The target was a ricin B lectin domain-containing protein from Streptosporangiaceae.

Target sequence: MDIPARATLINKKSGLALDIAQCDMSDGGWVIQWTPHGRTNQIFRLEPADGGYRFIAEHSGKALDVSVANQNADFAMQWSINGSPSQIWYLKEHEAGVYRLIAKHSGKVLAVANASTDPGARVVQFEQGRDENELWLLKAVL

Starting minibinder sequence: SGWDRYVKIFRPAYQRVKDKVENGEPDDYDKEVLKLMEEFLDAVDAGKDPAKSFEKFDKGWQKAYVRKYQ

Predicted structure:
């Protein structure tokens, strides 16, 4: 299956979309899951990099990143593109169209804090497990 | 690394919210978030576990955010 150039990322467990809170334009803008609405703070361009991808939030032009260096429960954030391995994500297919996103710097997966199914729950990197909160449907945006 | 680096990012965000509350046009969400951010920073400055302190901040923030935007 081809990796889409533009996608929304739908959490398999919650059915909620990866979202940059408040359409924040700043470095460090917080990443949550939220009711899917298809606006540009929920749309990511997939830019190939180093055998993986940067996920670029369309509203801000900033990359999906993790807070820094802390291995467990590091918060996802948006950050200006800077070449850091914390901005590069490997896609490991679980089933058709559903992926784990593995951060290059840490080897940890993009997941939802406490495996929450609630809107507004923070997105984090975490040790890979077996729960569906670490699985993301890449839904193409044409 | 880790929490020290994150606190460095958090302080400017805190200052922006504080400026809005003190000098701008704050709503109830802004005031609630300011209080939560102050509690987090006070706890970290007092030497408390930053991960637990942030978990408390985040739960409060999530409730405030849902109240305002949903």
């Amino acid at each position: 299956m081809d990796i889409p150039a533009r996608a929304t990322l739908i959490n398999k467990k919650s059915g909620l979309a990866l979202d940059i809170a408040q359409c924040d334009m700043s470095d460090g803008g917080w990443v949550i899951q939220w009711t899917p609405h298809g606006r540009t703070n929920q749309i990511f361009r997939l830019e190939p990099a180093d055998g993986g991808y940067r996920f670029i939030a369309e509203h801000s032009g900033k990359a999906l990143d993790v807070s820094v260096a802390n291995q467990n429960a590091d918060f996802a954030m948006q950050w200006s593109i800077n070449g850091s391995p914390s901005q590069i994500w490997y896609l490991k297919e679980h089933e058709a169209g559903v992926y784990r996103l593995i951060a290059k710097h840490s080897g940890k997966v993009l997941a939802v804090a406490n495996a929450s199914t609630d809107p507004g729950a923070r997105v984090v990197q975490f040790e890979q497990g077996r729960d569906e909160n670490e699985l993301w449907l890449l839904k193409a945006v044409l | 690394s880790g929490w020290d680096r994150y606190v460095k990012i958090f302080r400017p965000a805190y200052q922006r919210v504080k400026d809005k509350v003190e000098n701008g046009e704050p709503d109830d969400y802004d005031k609630e978030v300011l209080k939560l951010m102050e509690e987090f920073l006070d706890a970290v400055d007092a030497g408390k576990d930053p991960a637990k302190s942030f978990e408390k901040f985040d739960k409060g923030w999530q409730k405030a955010y849902v109240r305002k935007y949903q």

All structures and binding outcomes here were computed from modelled interfaces rather than measured.

## Round 1: Glu55 to Pro

The binder was altered by replacing Glu55, which only grazed the target's Asn114 from helix 3, with Pro. Its predicted grip was thereby greatly loosened, and the starting design remained the baseline. The variant could not be placed on the target with confidence. Proline lacks the backbone NH that a helix needs, so distortion of helix 3 seemed a likelier cause than the lost contact.

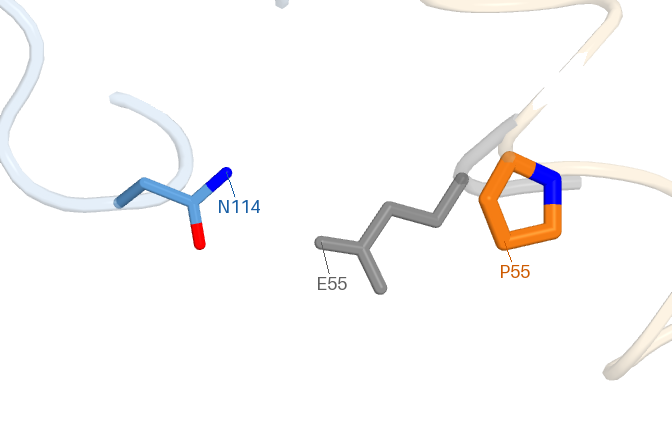
Glu55 to Pro beside the target's Asn114, with the old side chain in gray, the new one in orange and the target residue in blue. Each close-up shows one of several predicted models, with close polar atoms joined by dashes; some don't hold up in repeat predictions, and the text doesn't count them.

## Round 2: Gln62 to Arg

Gln62 to Arg changed a helix 3 residue that hydrogen-bonded to the backbone of the target's Pro119 and rested against Gly120. The model said this weakened the interface severely, and the replacement was dropped. No reliable binding mode emerged. Glutamine's neutral amide probably fitted closely against this target loop, in a way that the longer, charged arginine could not reproduce.

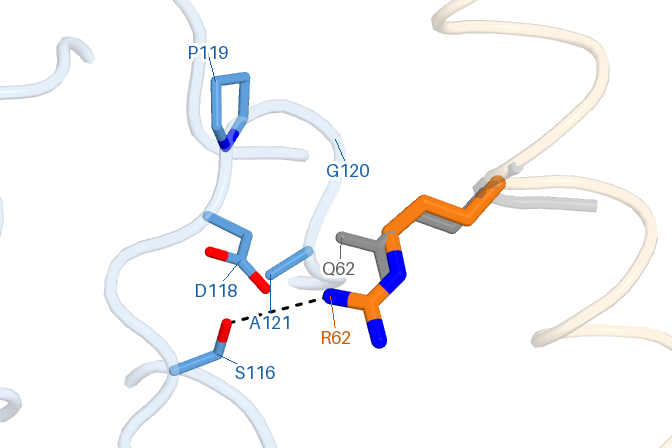
Gln62 to Arg, with the target's Asp118, Pro119 and Gly120.

## Round 3: Trp61 to Leu

Binder Trp61, on helix 3, lay against the target's Ala21, Trp30 and Ile32. Binding was evaluated for Trp61 to Leu, which was predicted to hurt it badly, so the baseline stood. The model found no convincing complex. Leucine is hydrophobic too, but it was presumably too small to span the patch that the broad indole had covered.

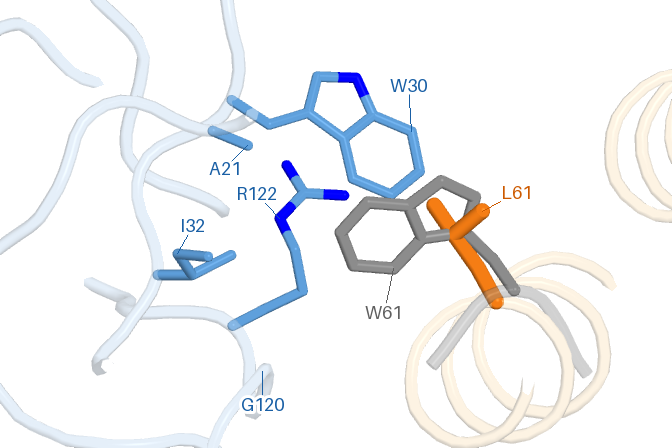
Trp61 to Leu, with the target's Ala21, Trp30 and Ile32.

## Round 4: Ile9 to Leu

Ile9 to Leu altered the binder on helix 1, where it leaned on the target's Trp79. The modelled grip was loosened, and isoleucine stayed. Leu9 still met Trp79, so the contacts alone did not explain the loss. The two isomers branch at different carbons, and isoleucine's shape may have suited the ring better.

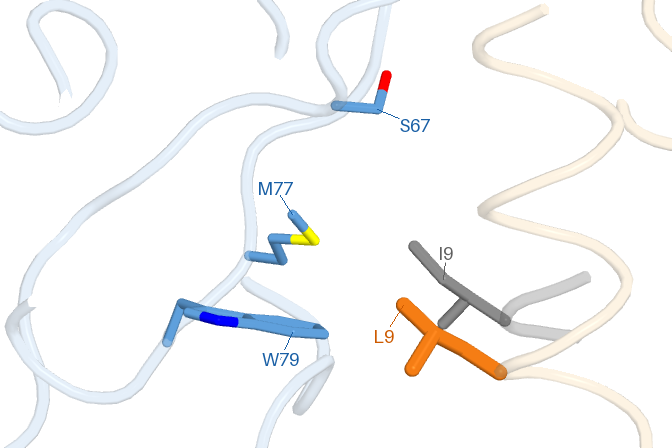
Ile9 to Leu, with the target's Ser67, Met77 and Trp79.

## Round 5: Tyr29 to Asp

On binder helix 2, Tyr29 both lay against the target's Gln22 and hydrogen-bonded to it. According to the model, Tyr29 to Asp greatly weakened the interface, leaving the baseline unchanged. The binder's position became uncertain. Aspartate can accept hydrogen bonds, but it probably fell short of Gln22, and it had no ring to lay against that side chain.

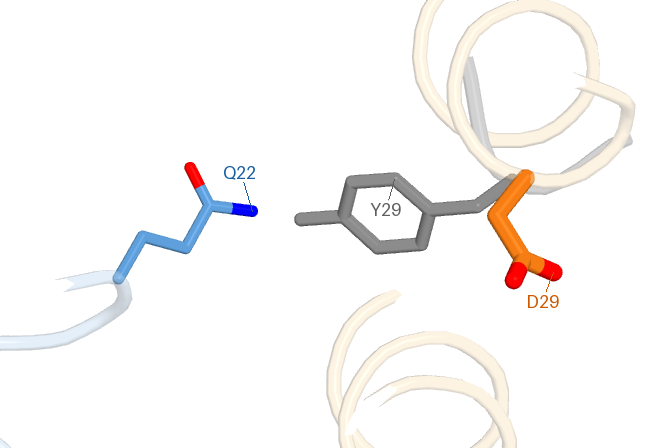
Tyr29 to Asp, with the target's Gln22.

## Round 6: Arg16 to Tyr

Arg16, on helix 1, made only glancing contact with the target's Ser26. When Arg16 to Tyr was evaluated, it hurt predicted binding severely and was set aside. No trustworthy placement was found, and so light a contact hardly accounted for that. The positive charge may have mattered near the target loop carrying Asp24, or the stiff ring may have been hard to accommodate.

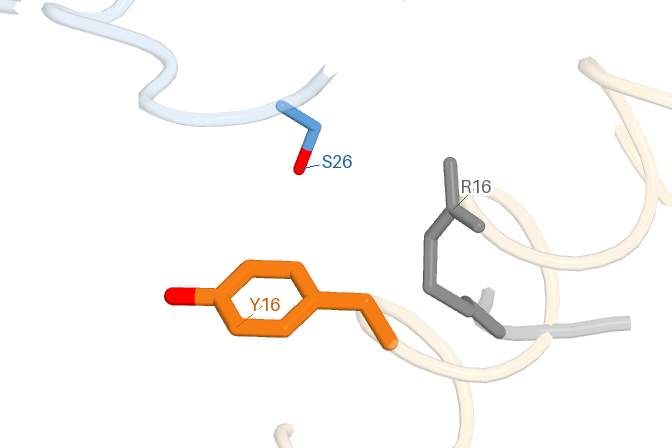
Arg16 to Tyr, with the target's Ser26.

## Round 7: Phe54 to Leu

The binder was altered by Phe54 to Leu, at a helix 3 site nestled against the target's Phe75 and Arg122. Its computed grip became far looser, so phenylalanine was retained. The variant had no dependable docked arrangement. An aromatic ring can pair favorably with both another ring and a guanidinium group, and leucine likely made a poor substitute in those roles.

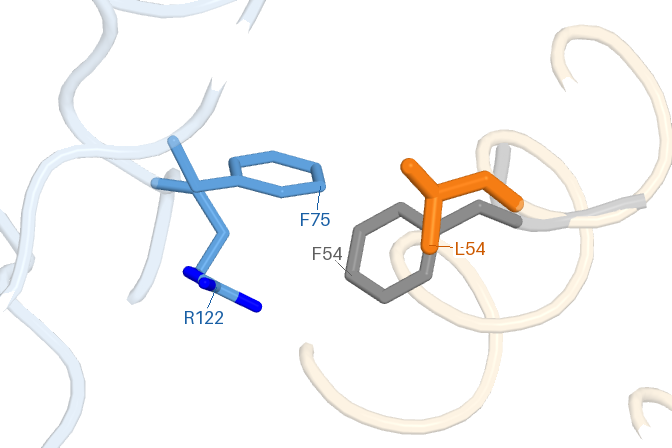
Phe54 to Leu, with the target's Phe75 and Arg122.

## Round 8: Tyr29 to Trp

Tyr29 to Trp enlarged the binder ring that touched and hydrogen-bonded to the target's Gln22. The model indicated a weaker interface, and the baseline kept its tyrosine. Trp29 still lay against Gln22, but the hydrogen bond was gone. Aromatic bulk apparently preserved the packing, while the indole could not stand in for the tyrosine hydroxyl.

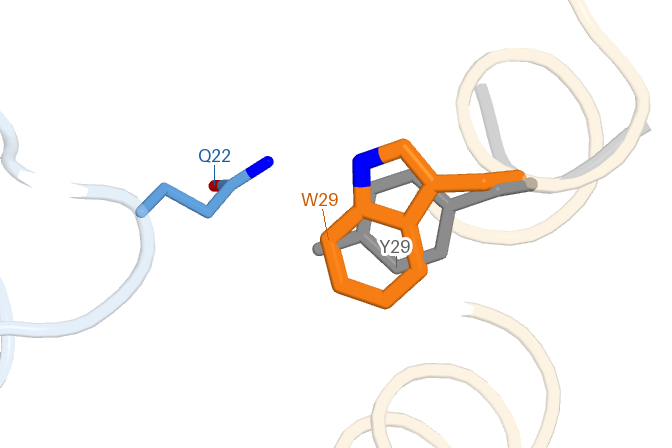
Tyr29 to Trp, with the target's Gln22.

## Round 9: Trp3 to Leu

Near the start of helix 1, Trp3 rested on the target's Phe75. Binding was computed for Trp3 to Leu, which hurt it, and the replacement was discarded. Leu3 held no steady contact with the target, although a salt bridge appeared between binder Arg5 and target Asp65. That pairing evidently did not make up for the large ring, whose reach was probably needed here.

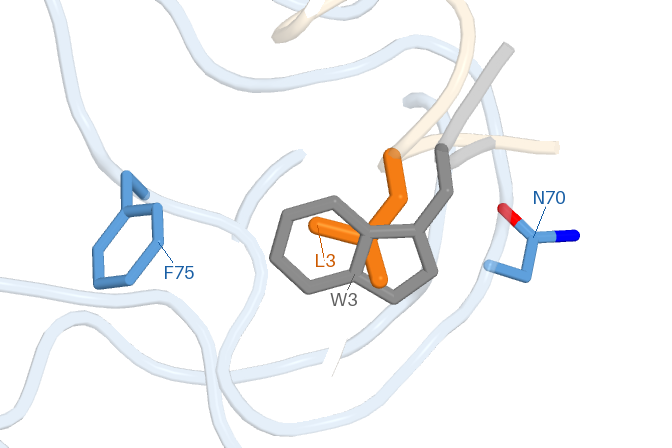
Trp3 to Leu, with the target's Asn70 and Phe75.

## Round 10: Phe57 to Leu

Phe57 to Leu altered helix 3 where it met the target's Trp30. The binder's predicted grip slackened sharply, and the baseline held. The model could not settle on a complex. As at binder positions 54 and 61, hydrophobicity alone seemed insufficient, and the size and flat shape of the ring probably mattered.

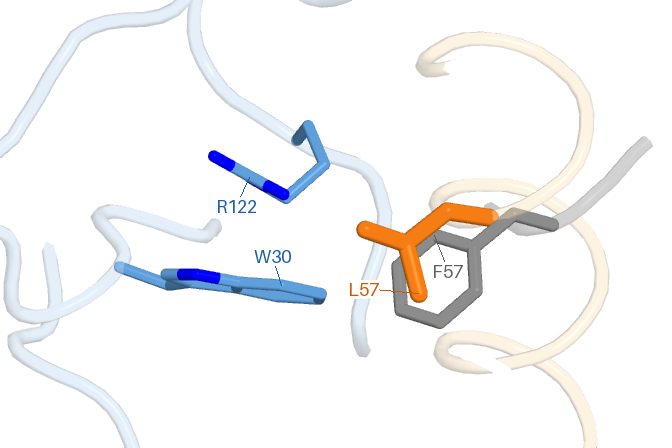
Phe57 to Leu, with the target's Trp30 and Arg122.

## Round 11: Gln62 to Leu

Gln62 to Leu put a nonpolar side chain where the binder had touched the target's Gly120 and hydrogen-bonded to the Pro119 backbone. The model said the interface was much weakened, so glutamine stayed. Again there was no credible placement. Leucine's side chain cannot form that bond, and together with the arginine result this suggested a need for a hydrogen-bond donor of glutamine's size.

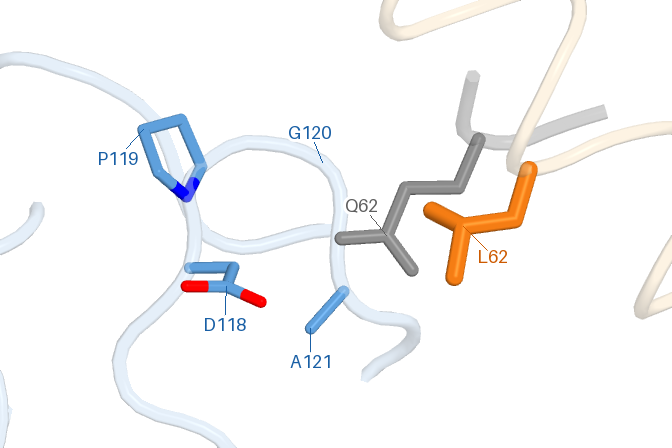
Gln62 to Leu, with the target's Asp118, Pro119 and Gly120.

## Round 12: Tyr65 to Phe

Tyr65, on helix 3, sat among the target's Ala21, Gln22, Ile32 and Trp34 and hydrogen-bonded to the Gln22 backbone. Binding was evaluated for Tyr65 to Phe, which did it great harm in the prediction and was not kept. The bound arrangement was no longer well defined. Since only the hydroxyl had been removed, its bond to the target backbone was probably an important anchor.

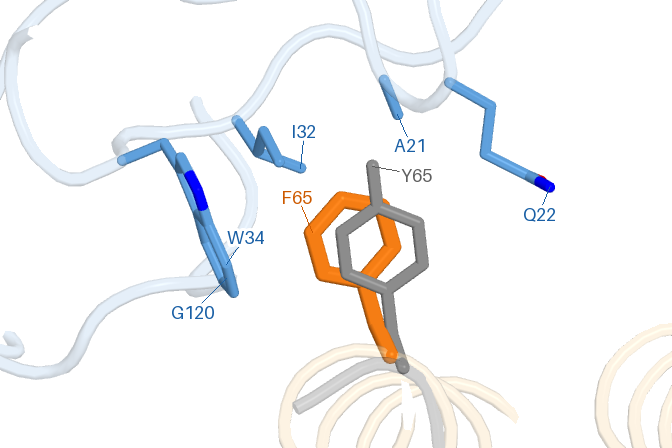
Tyr65 to Phe, with the target's Ala21, Gln22, Ile32 and Trp34.

## Round 13: Tyr29 to Ser

The binder was altered by Tyr29 to Ser, at the residue that packed and hydrogen-bonded with the target's Gln22. Its expected grip was thereby much loosened, and the baseline was unchanged. No reliable complex resulted. Serine offered a hydroxyl without the reach. With aspartate similarly costly and tryptophan less so, the site appeared to prefer a ring with a hydroxyl at its far end.

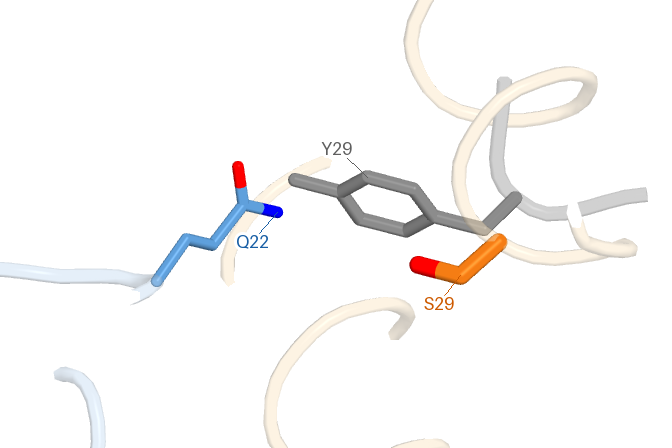
Tyr29 to Ser, with the target's Gln22.

## Round 14: Ala51 to Lys

Ala51 to Lys lengthened a helix 3 residue that had no steady contact with the target. The model said this strengthened the interface, and the variant became the baseline. Lys51 only brushed the target's Asn72, too little to explain the gain with any certainty. A long, flexible, polar side chain may have helped by reaching a loop that alanine could not.

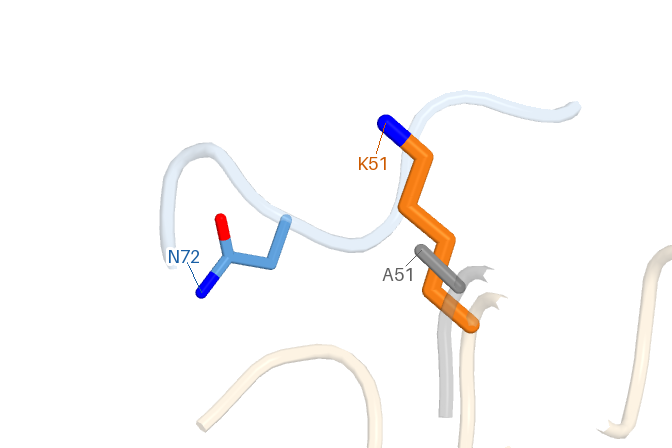
Ala51 to Lys, with the target's Asn72.

## Round 15: Ala13 to Lys

Ala13, on helix 1, made no lasting contact with the target. Evaluated on the Lys51 baseline, Ala13 to Lys helped predicted binding greatly, and both lysines were carried forward.

Lys13 formed a salt bridge with the target's Asp24 and lay against its Trp30. Lysine probably suited the site because its hydrocarbon stem could cover the ring while its charged tip met the carboxylate. The surrounding interface shifted as well, which may have contributed. Binder Phe10 now touched target Trp30, and binder Lys51 hydrogen-bonded to the backbone of target Asn72. Binder Trp3 gained contact with the target's Val68, while giving up Ala73 and its own hydrogen bond to the Asn72 backbone.

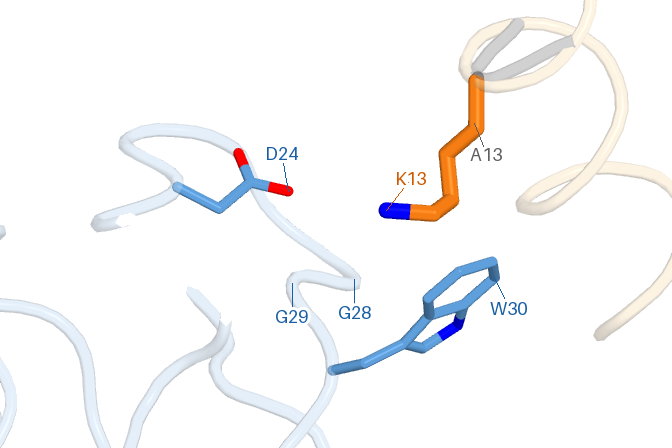
Ala13 to Lys, with the target's Asp24, Gly28, Gly29 and Trp30.

## Round 16: Tyr6 to Phe

In the new baseline, Tyr6 on helix 1 hydrogen-bonded to the target's Trp30 and lay against Ser67, Val68 and Phe75. Altering the binder by Tyr6 to Phe loosened its modelled grip, so tyrosine was retained. Phe6 touched the target's Phe75 and Met77, with no hydrogen bond, and binder Trp3 lost its contact with target Val68. The hydroxyl had likely helped to position this end of the helix.

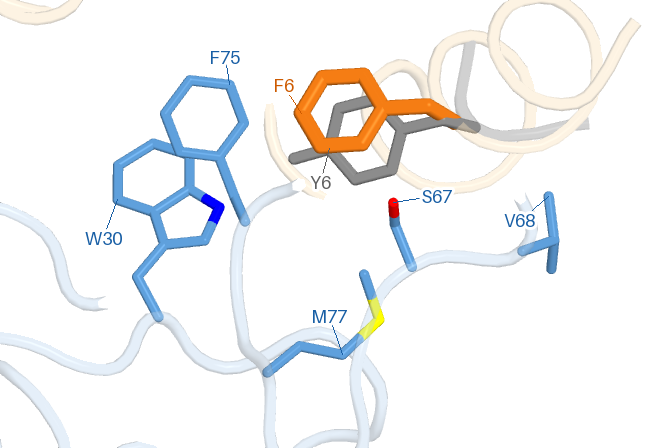
Tyr6 to Phe, with the target's Trp30, Ser67, Val68, Phe75 and Met77.

## Round 17: Ile9 to Asp

Ile9 to Asp placed a charge where helix 1 rested on the target's Trp79. The model reported a far weaker interface, and the baseline stood. Asp9 still touched Trp79, so the cause probably lay in the nature of the contact, since a carboxylate is costly to strip of water beside an aromatic ring. The milder loss with leucine suggested that nonpolar character mattered most here, and shape next.

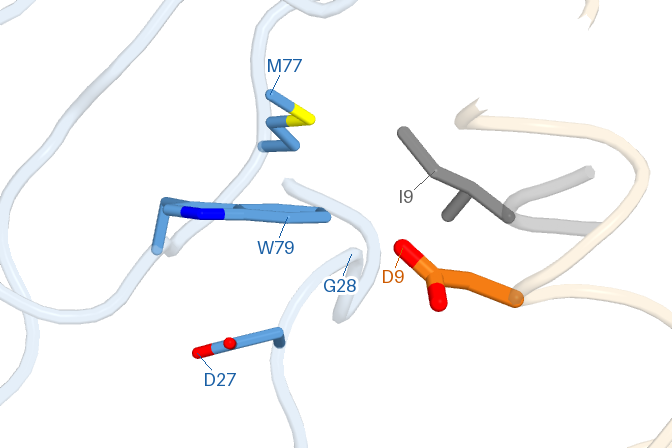
Ile9 to Asp, with the target's Asp27, Met77 and Trp79.

## The final design and what the target favors

The best design carried Ala13 to Lys and Ala51 to Lys. It was predicted to bind far better than the start, and its interface was modelled with confidence.

Final sequence: SGWDRYVKIFRPKYQRVKDKVENGEPDDYDKEVLKLMEEFLDAVDAGKDPKKSFEKFDKGWQKAYVRKYQ

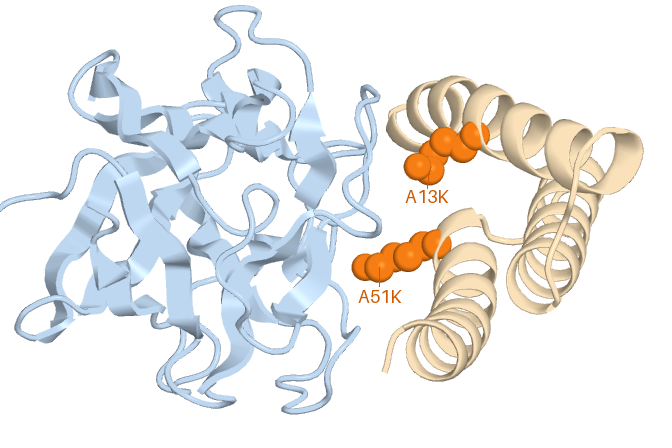
The whole final complex, with the target in pale blue, the binder in pale orange and the side chains of binder Lys13 and Lys51 as orange spheres.

The predictions favored an aromatic face on binder helix 3, with Phe54 against the target's Phe75 and Arg122, Phe57 against its Trp30, and Trp61 across its Ala21, Trp30 and Ile32. They also favored precisely placed hydrogen-bonding groups: tyrosines at binder positions 29 and 65 for the target's Gln22, and glutamine at 62 for the backbone of its Pro119.

On helix 1, the preferred residues were a large ring at position 3, tyrosine at 6, isoleucine at 9 against the target's Trp79, and arginine over tyrosine at 16. The predicted gains came from lengthening alanines that had no steady contact. Lysine at 13 engaged the target's Asp24 and Trp30, and lysine at 51 reached its Asn72.

The predictions argued against shrinking interface aromatics to leucine, removing hydrogen-bonding tyrosine hydroxyls, or putting a short side chain at binder position 29. They likewise disfavored arginine or leucine at 62, an acid at 9, and a proline within helix 3.